Tuning a nanobody against a bacterial Dabb family protein

The target is a Dabb family protein from bacteria: MFVHIFAFKWNDGATAAHIAAAKAAVVAFKDTCPGLVDVFIGENVSANSPGYTTSAAMLFTDRAAYDAYVVHPDHQALLGWLVPLIDPLEIDFEA

The starting nanobody, numbered sequentially rather than by an antibody scheme, is: QVQLVETGGGLVQPGGSLRLSCAASGFTDDIDLIGWARQVPGKGLEWVSYIILDGSAFYQDSVKGRFTISRDNAKSTVYLQMNSLKPEDTAVYYCATVSVDDGTGRGRHSWGQGTQVTVSS

The predicted pose of the binder on its target:
């Protein structure tokens, strides 16, 4: 199992619509990315990560499934508009 | 539950155009995204385009400038106008919806039965 965890700080250009779109797009990867076992995305309620208001966990069968996701057209399309709007934190590990 | 019915597929020559339609019915509250995914022969499934609640549209890089998604709220219908079609656009096109359950962080997904688009000389 390869675990991909991320959280976003949203920049001033981000709207509620952008936040909703990002959450929906991340969930939608479950439909199209082979080896993506499970996806969770929601509001970060931790007091210990100020500013990182959106957080997610993606569970892949192995590192190869994660590597395929990285280059998947759906992921690339999301990054094209998302990256300028966020300051991301990522945590990745083998489980 | 949302029910989705696609129409408008067919055979077209390279450079041609098609317009796909997706009629949505049933319980349509809480849909966060509606749009089109395609199953390319011998390859995987990929999202092509979708609209979110505020009307913003998003496109796969390979279709930008050629495809246009739109919505007619009065008819509960979503359209995909496909111009400058290429052989690599050959696929089964599915209308699909996604909603995110804020309580669980999980998605709910609904899919149509698909419509074939074939781009061939």
């Amino acid at each position: 199992m390869f675990v991909h965890i991320f959280a976003f700080k949203w920049n001033d250009g981000a709207t509620a619509a952008h936040i909703a779109a990002a959450k929906a797009a991340v969930v939608a990867f479950k439909d199209t990315c082979p080896g993506l076992v499970d996806v969770f995305i929601g509001e970060n309620v931790s007091a210990n990560s100020p500013g990182y208001t959106t957080s997610a966990a993606m569970l892949f069968t192995d590192r190869a499934a994660y590597d395929a996701y990285v280059v998947h057209p759906d992921h690339q399309a999301l990054l094209g508009w998302l990256v300028p709007l966020i300051d991301p934190l990522e945590i990745d590990f083998e489980a | 539950q949302v029910q989705l019915v696609e129409t408008g597929g067919g055979l077209v020559q390279p450079g041609g155009s098609l317009r796909l339609s997706c009629a949505a019915s049933g319980f349509t509250d809480d849909i966060d995204l509606i749009g089109w995914a395609r199953q390319v022969p011998g390859k995987g499934l990929e999202w092509v385009s979708y609209i979110i609640l505020d009307g913003s549209a998003f496109y796969q890089d390979s279709v930008k400038g050629r495809f246009t998604i739109s919505r007619d709220n009065a008819k509960s219908t979503v359209y995909l106008q496909m111009n400058s079609l290429k052989p690599e656009d050959t696929a089964v096109y599915y209308c699909a919806t996604v909603s995110v359950d804020d309580g669980t962080g999980r998605g709910r997904h609904s899919w149509g039965q698909g419509t074939q688009v074939t781009v061939s000389s």

Structures and outcomes alike are computed, so a prediction, not an assay, decides how each variant fares.

From what the model says, p.Leu33Met with p.Gly105Pro likely diminishes binding. In the starting binder, Leu33 in CDR1 rests against target Ala24, and Gly105 in CDR3 forms a backbone hydrogen bond with target Ile41. The variant has no reliable placement on the target. Proline restricts the backbone and lacks an amide hydrogen, which could disturb that pairing, but either mutation may be responsible. The starting design remains the current lead.

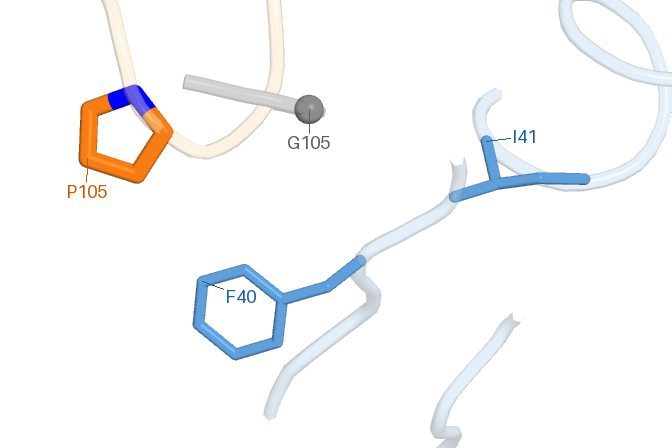
Binder p.Gly105Pro is overlaid on the earlier pose near target Phe40 and Ile41, with the old residue gray, the new one orange and target residues blue. Throughout, dashed lines are the polar contacts of just the one model drawn; a bond that most other predictions lack is treated as absent in the text.

The predicted affinity of the p.Arg108Ser and p.His109Arg variant, set against the current lead, comes out behind. CDR3 position 108 has no steady contact in either form. Binder His109 touches target Val27 and hydrogen-bonds to target Asp31, whereas arginine makes a salt bridge to Asp31 and leaves Val27. The backbone bond to target Ile41 also goes, so the new charge pair may not repay the losses.

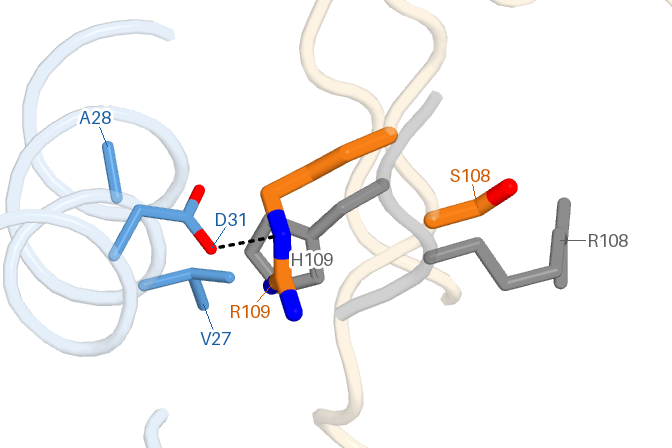
Binder p.Arg108Ser and p.His109Arg are shown with target Val27, Ala28 and Asp31.

Taken alone, p.His109Ser may well bind more tightly than the current lead, by the model's estimate. Serine gives up histidine's packing against target Val27 and Asp31 but keeps a hydrogen bond to Asp31. A small polar side chain may simply fit more easily beside this helix. This variant becomes the current lead.

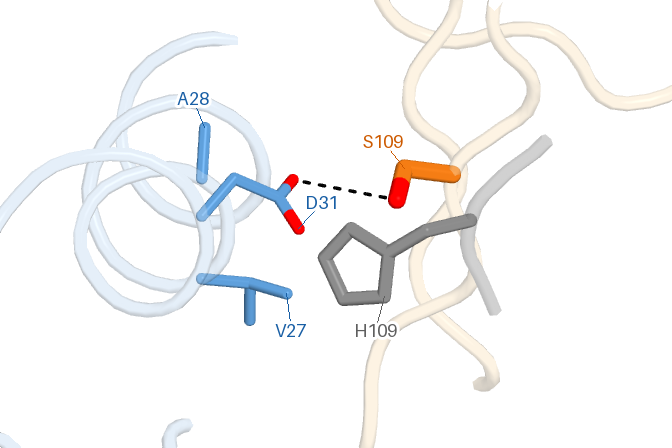
Binder p.His109Ser is shown with target Val27, Ala28 and Asp31.

With p.Tyr50Asp and p.Ser109Pro, the binder is predicted to engage the target far less readily. The mutations remove two hydroxyls, one linking CDR2 Tyr50 to target Trp81 and the other linking binder Ser109 to target Asp31. No dependable complex emerges, and the two effects cannot be separated.

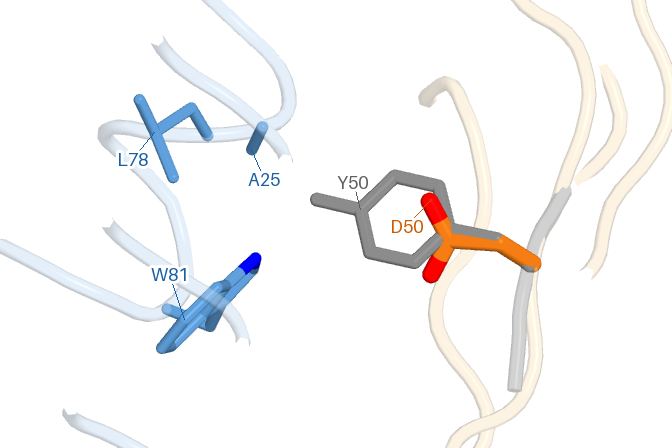
Binder p.Tyr50Asp is overlaid on the earlier pose near target Ala25, Leu78 and Trp81.

According to the model, p.Tyr59Phe likely has little effect on binding. This CDR2 residue only grazes target Ala77 with or without its hydroxyl, which suggests that the group does little at the interface. The current lead keeps its tyrosine.

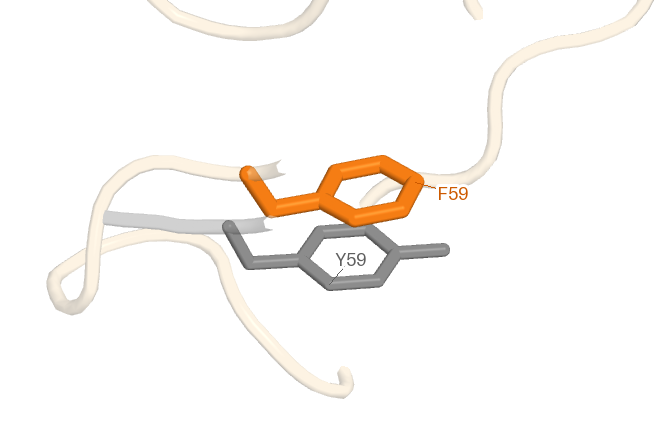
Binder p.Tyr59Phe is shown with no target residue close enough to draw.

The computed affinity of the p.Ser109Arg variant falls behind that of the current lead. In place of serine's hydrogen bond, arginine packs against target Asp31, forms a salt bridge with it and bonds to the backbone of target Val27. A like-charge encounter between binder Arg106 and target Lys30 also disappears. These contacts look favorable and do not explain the result, though confining a long, flexible side chain may carry a cost.

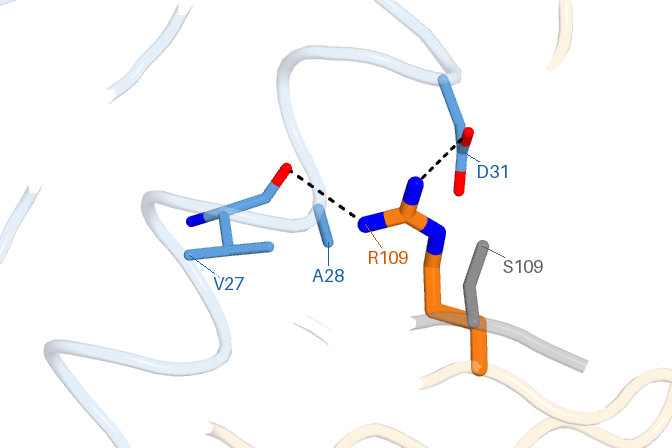
Binder p.Ser109Arg is shown with target Val27, Ala28 and Asp31.

Taken together, p.Leu53Tyr and p.Phe58Trp may well loosen binding, the prediction says. In CDR2, Leu53 only brushes target Ala17 and Ala20, while tyrosine settles against Ala20. Either ring at binder position 58 meets target Trp81. Binder Gln60 gains a hydrogen bond to target Asp74, but binder Asp54 loses target Ala17. The larger rings may displace their neighbors, though neither is tested alone.

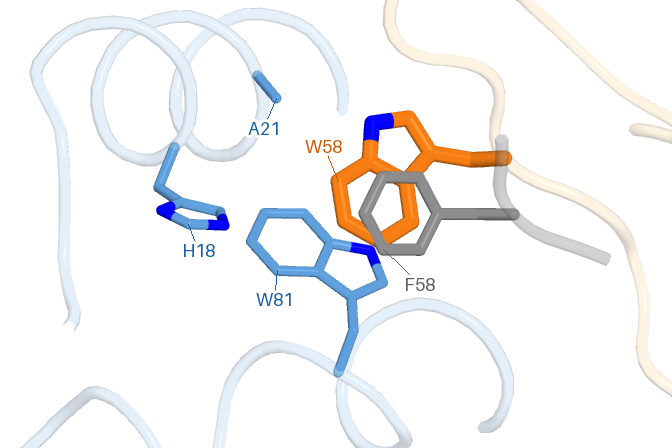
Binder p.Phe58Trp is shown with target His18, Ala21 and Trp81.

Carrying p.Tyr50Leu and p.Ile52Leu, the nanobody is expected to bind far less readily. Binder Leu50 cannot make tyrosine's hydrogen bond to target Trp81 and finds no stable partner. Binder Leu52 keeps target Ala17 and Ala21 and adds Ala20, but the whole nanobody shifts. Its Phe58 picks up target Ala21, while its Asp54, Gln60 and Val100 lose target Ala17, Pro73 and Lys23, respectively. The original pair seems to help position the wider interface.

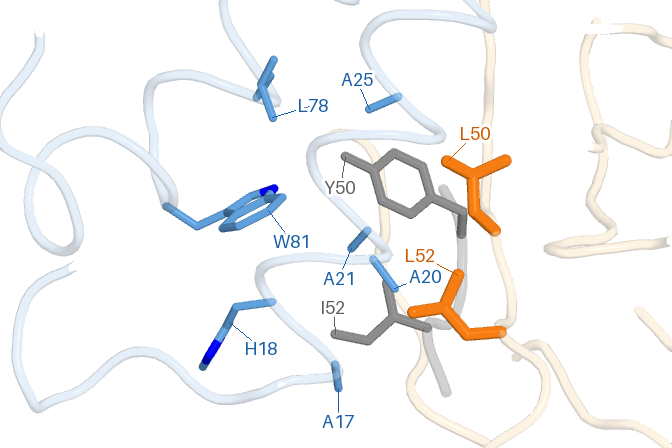
Binder p.Tyr50Leu and p.Ile52Leu are shown with target residues including Ala17, Ala20, Ala21 and Trp81.

From what the model says, p.Tyr50Arg with p.Thr104Val likely weakens binding. Binder Arg50 lies against target Ala25 instead of bonding to Trp81, and binder Phe58 gains target Ala21. CDR3 position 104 skims target Phe40 either way. Trading an aromatic ring for a charge beside a nonpolar patch is the likelier cause, although the pairing leaves this unproven.

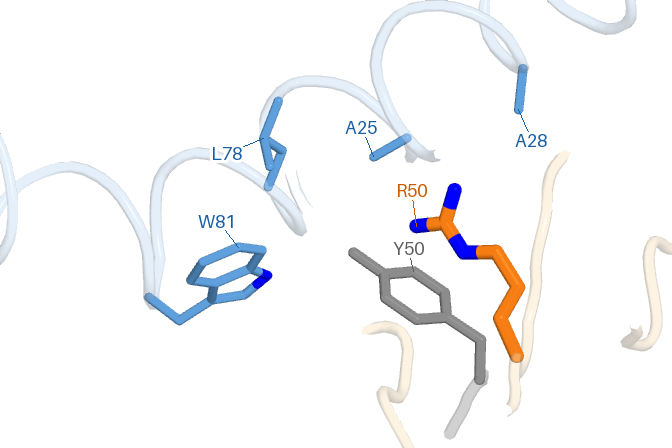
Binder p.Tyr50Arg is shown with target Ala25, Ala28, Leu78 and Trp81.

Set against the current lead, the p.Asp29Phe and p.Ser56Glu variant comes out ahead in predicted affinity. CDR1 position 29 has no lasting contact before or after, but in CDR2, Glu56 hydrogen-bonds to target His18 where serine had no steady partner. Binder Asp32, Tyr50 and Leu53 gain packing against target Ala20, Trp81 and Ala17, respectively, while the backbone bond to target Ile41 is lost. Glutamate's longer reach is a plausible explanation, though Phe29 could help indirectly. Both mutations join the current lead.

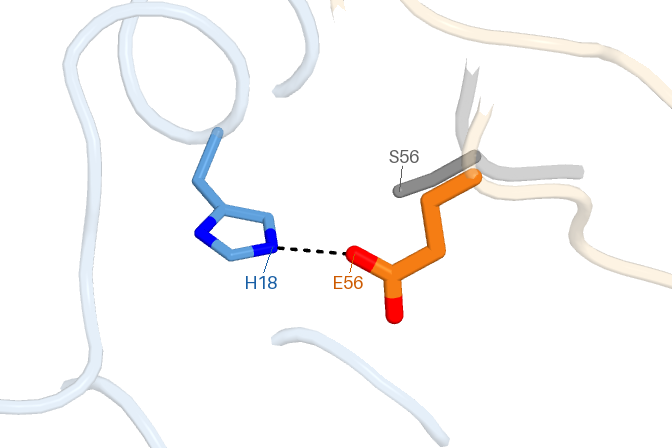
Binder p.Ser56Glu is shown with target His18.

As modelled, the p.Leu33Tyr and p.Phe58Tyr variant may well bind far less tightly than the current lead. Binder Leu33 covers target Ala24 and Ala25, and binder Phe58 leans on target Trp81. With two tyrosines, the binding arrangement becomes uncertain. Extra bulk and hydroxyl groups may be hard to accommodate against these nonpolar surfaces.

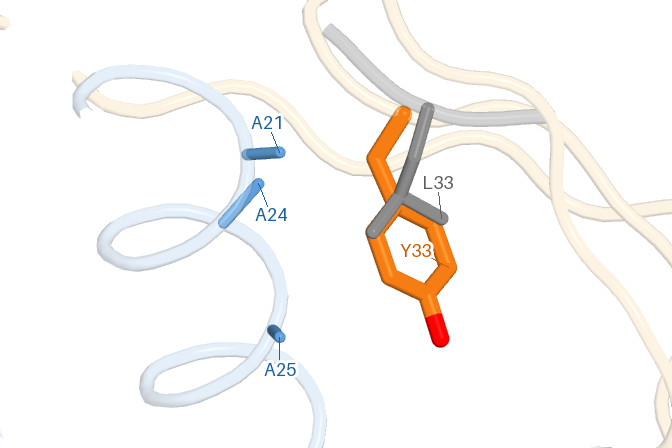
Binder p.Leu33Tyr is shown with target Ala21, Ala24 and Ala25.

Given p.Asp32Ile and p.Asp54Phe, the nanobody is predicted to bind far less readily. Its two aspartates sit against target Ala20 and Ala17, respectively, so hydrophobic replacements might seem a natural match. Yet the variant cannot be placed with confidence. One or both aspartates may support loop shape or favor a partly water-exposed position.

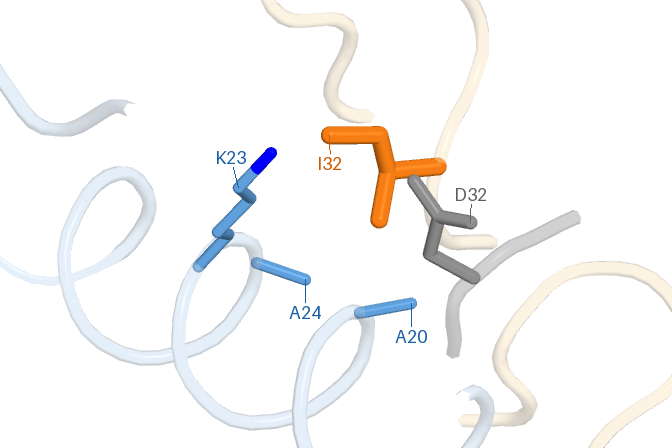
Binder p.Asp32Ile is shown with target Ala20, Lys23 and Ala24.

The model suggests that p.Phe29Ser with p.Ser109Arg likely diminishes binding. Binder position 29 still has no steady partner. Arg109 replaces serine's hydrogen bond with a salt bridge to target Asp31 and touches target Val27, but it also approaches the positive target Lys30. Binder Trp111 gains a hydrogen bond to Asp31, while binder Leu45, Tyr50 and Val98 each lose a contact. The decline agrees with the earlier arginine variants, so it says little about position 29.

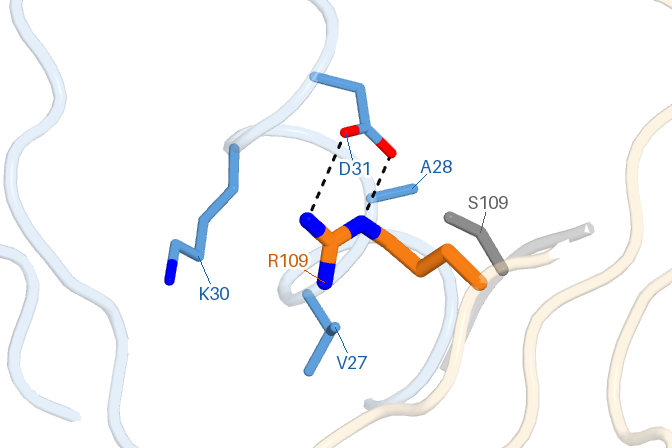
Binder p.Ser109Arg is shown with target Val27, Ala28, Lys30 and Asp31.

The predicted affinity of the p.Ser109Glu variant comes out far behind the current lead. Serine's hydroxyl can donate a hydrogen bond to target Asp31, whereas glutamate would bring a second negative charge close to it. Repulsion is a reasonable inference, although there is no trustworthy structure to show it.

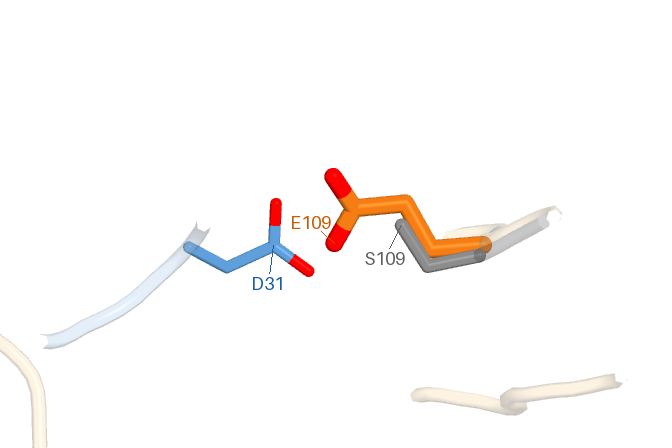
Binder p.Ser109Glu is overlaid on the earlier pose near target Asp31.

Taken as a pair, p.Ile31Val and p.Gly103Asp may well tighten binding, according to the model. Neither CDR1 position 31 nor CDR3 position 103 holds a steady contact before or after. Binder Leu45 loses its backbone bond to target His72, and binder Ser109 loses its bond to target Asp31. The contacts do not explain the gain, which could reflect loop shape. Both mutations pass into the current lead.

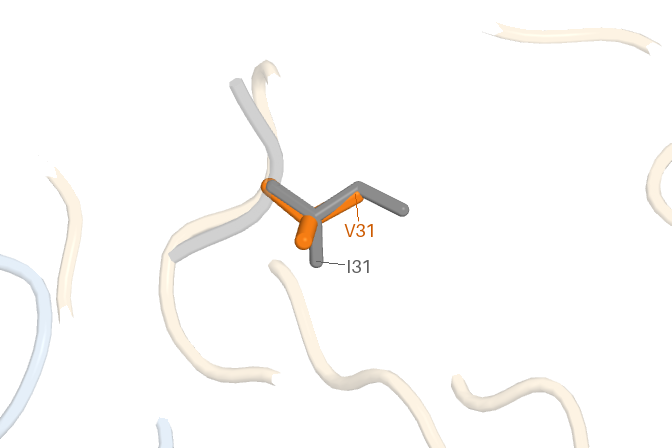
Binder p.Ile31Val is shown with no target residue close enough to draw.

With p.Ile52Val and p.Ser109Asn, the binder is expected to engage the target far less readily. Its Ile52 spans target Ala17, His18 and Ala21, while its Ser109 now only grazes target Asp31. Valine could leave a gap and asparagine could crowd the helix, but the model settles on no clear complex that would distinguish these ideas.

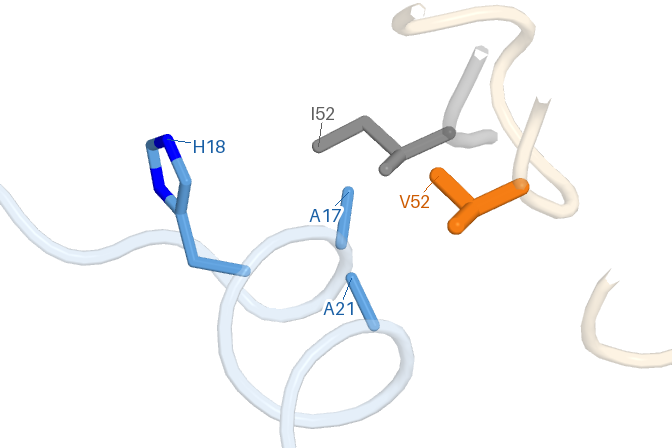
Binder p.Ile52Val is shown with target Ala17, His18 and Ala21.

From what the model says, p.Leu33Gly likely diminishes binding sharply. Glycine has no side chain to cover target Ala24 and Ala25. Binder Asp32 also leaves target Ala20, Ile52 leaves target His18, and Tyr50 loses its bond to target Trp81. Framework Trp47 gains contacts with target Ala28 and Thr32, apparently without compensating. This single mutation points to Leu33 as a hydrophobic anchor.

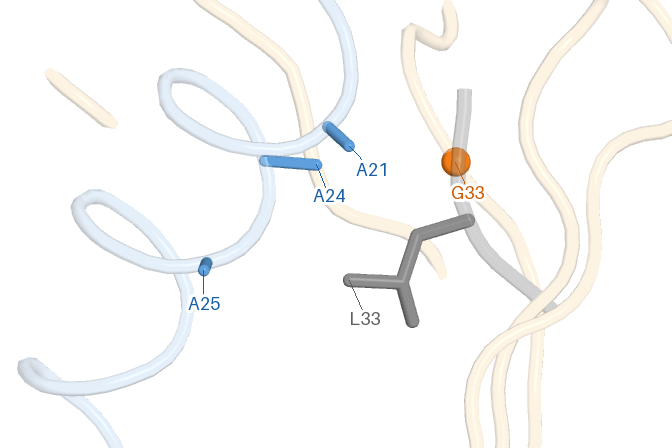
Binder p.Leu33Gly is shown with target Ala21, Ala24 and Ala25.

In computed affinity, the p.Tyr50Trp variant comes out far behind the current lead. Tyrosine both packs against target Trp81 and hydrogen-bonds to it, while tryptophan merely brushes target Ala77. Framework Leu45 and Trp47 gain contacts, but binder Asp32, Leu33 and Ile52 lose target Ala20, Ala25 and His18, respectively. An aromatic ring alone seems insufficient, with tyrosine's size and hydroxyl both plausibly important.

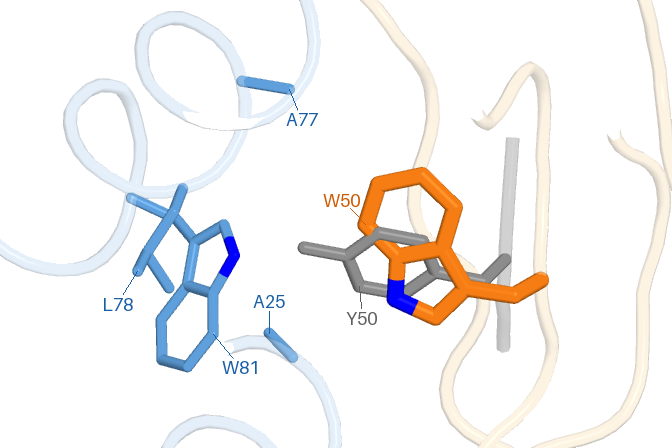
Binder p.Tyr50Trp is shown with target Ala25, Ala77, Leu78 and Trp81.

The p.Leu33Ile and p.Phe58Leu variant may well bind far less tightly, by the model's estimate. Both binder positions stay hydrophobic, yet no convincing placement remains. Isoleucine branches closer to the backbone and may fit target Ala24 and Ala25 poorly, while leucine offers target Trp81 no aromatic ring. Either change could account for the drop.

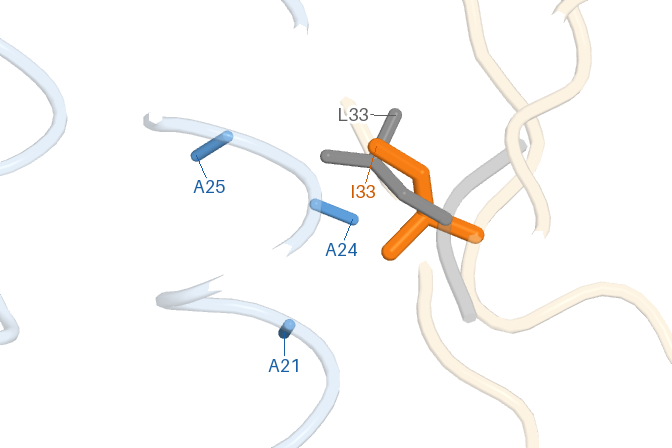
Binder p.Leu33Ile is overlaid on the earlier pose near target Ala21, Ala24 and Ala25.

The best design overall carries p.Asp29Phe, p.Ile31Val, p.Ser56Glu, p.Gly103Asp and p.His109Ser. It is predicted to bind far better than the start, with a confidently modelled interface.

Its sequence is: QVQLVETGGGLVQPGGSLRLSCAASGFTFDVDLIGWARQVPGKGLEWVSYIILDGEAFYQDSVKGRFTISRDNAKSTVYLQMNSLKPEDTAVYYCATVSVDDDTGRGRSSWGQGTQVTVSS

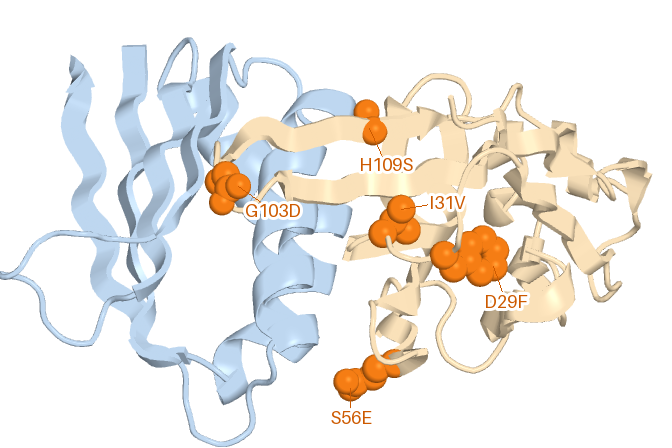
The final complex shows the target in pale blue and the binder in pale orange, with side chains that differ from the start as orange spheres.

Against this target, the predictions favor closely fitted nonpolar side chains over an alanine-rich helix. Binder Leu33 covers target Ala24 and Ala25, and binder Ile52 spans target Ala17, His18 and Ala21. Beside them, target Trp81 is best served by binder Tyr50, with its ring and hydrogen bond, and by Phe58. The evidence is most direct for Leu33 and Tyr50, since binder positions 52 and 58 change only alongside other mutations.

Around that core, the favored binder has Glu56 reaching target His18, keeps Asp32 and Asp54, and places a small, neutral serine at position 109. Other contacts are modelled but untested by mutation. CDR3 Val98 and Val100 lie along the same helix, Asp102 pairs with target Lys23, and framework Leu45, Glu46, Trp47, Gln60 and Trp111 cover target Asp31, Thr32, Pro73 and Asp74.

The predictions disfavor resizing or reshaping the binder's core side chains, making its Asp32 and Asp54 both hydrophobic, and putting arginine or glutamate at position 109 opposite target Asp31. They favor leaving the core intact and making changes around its edge.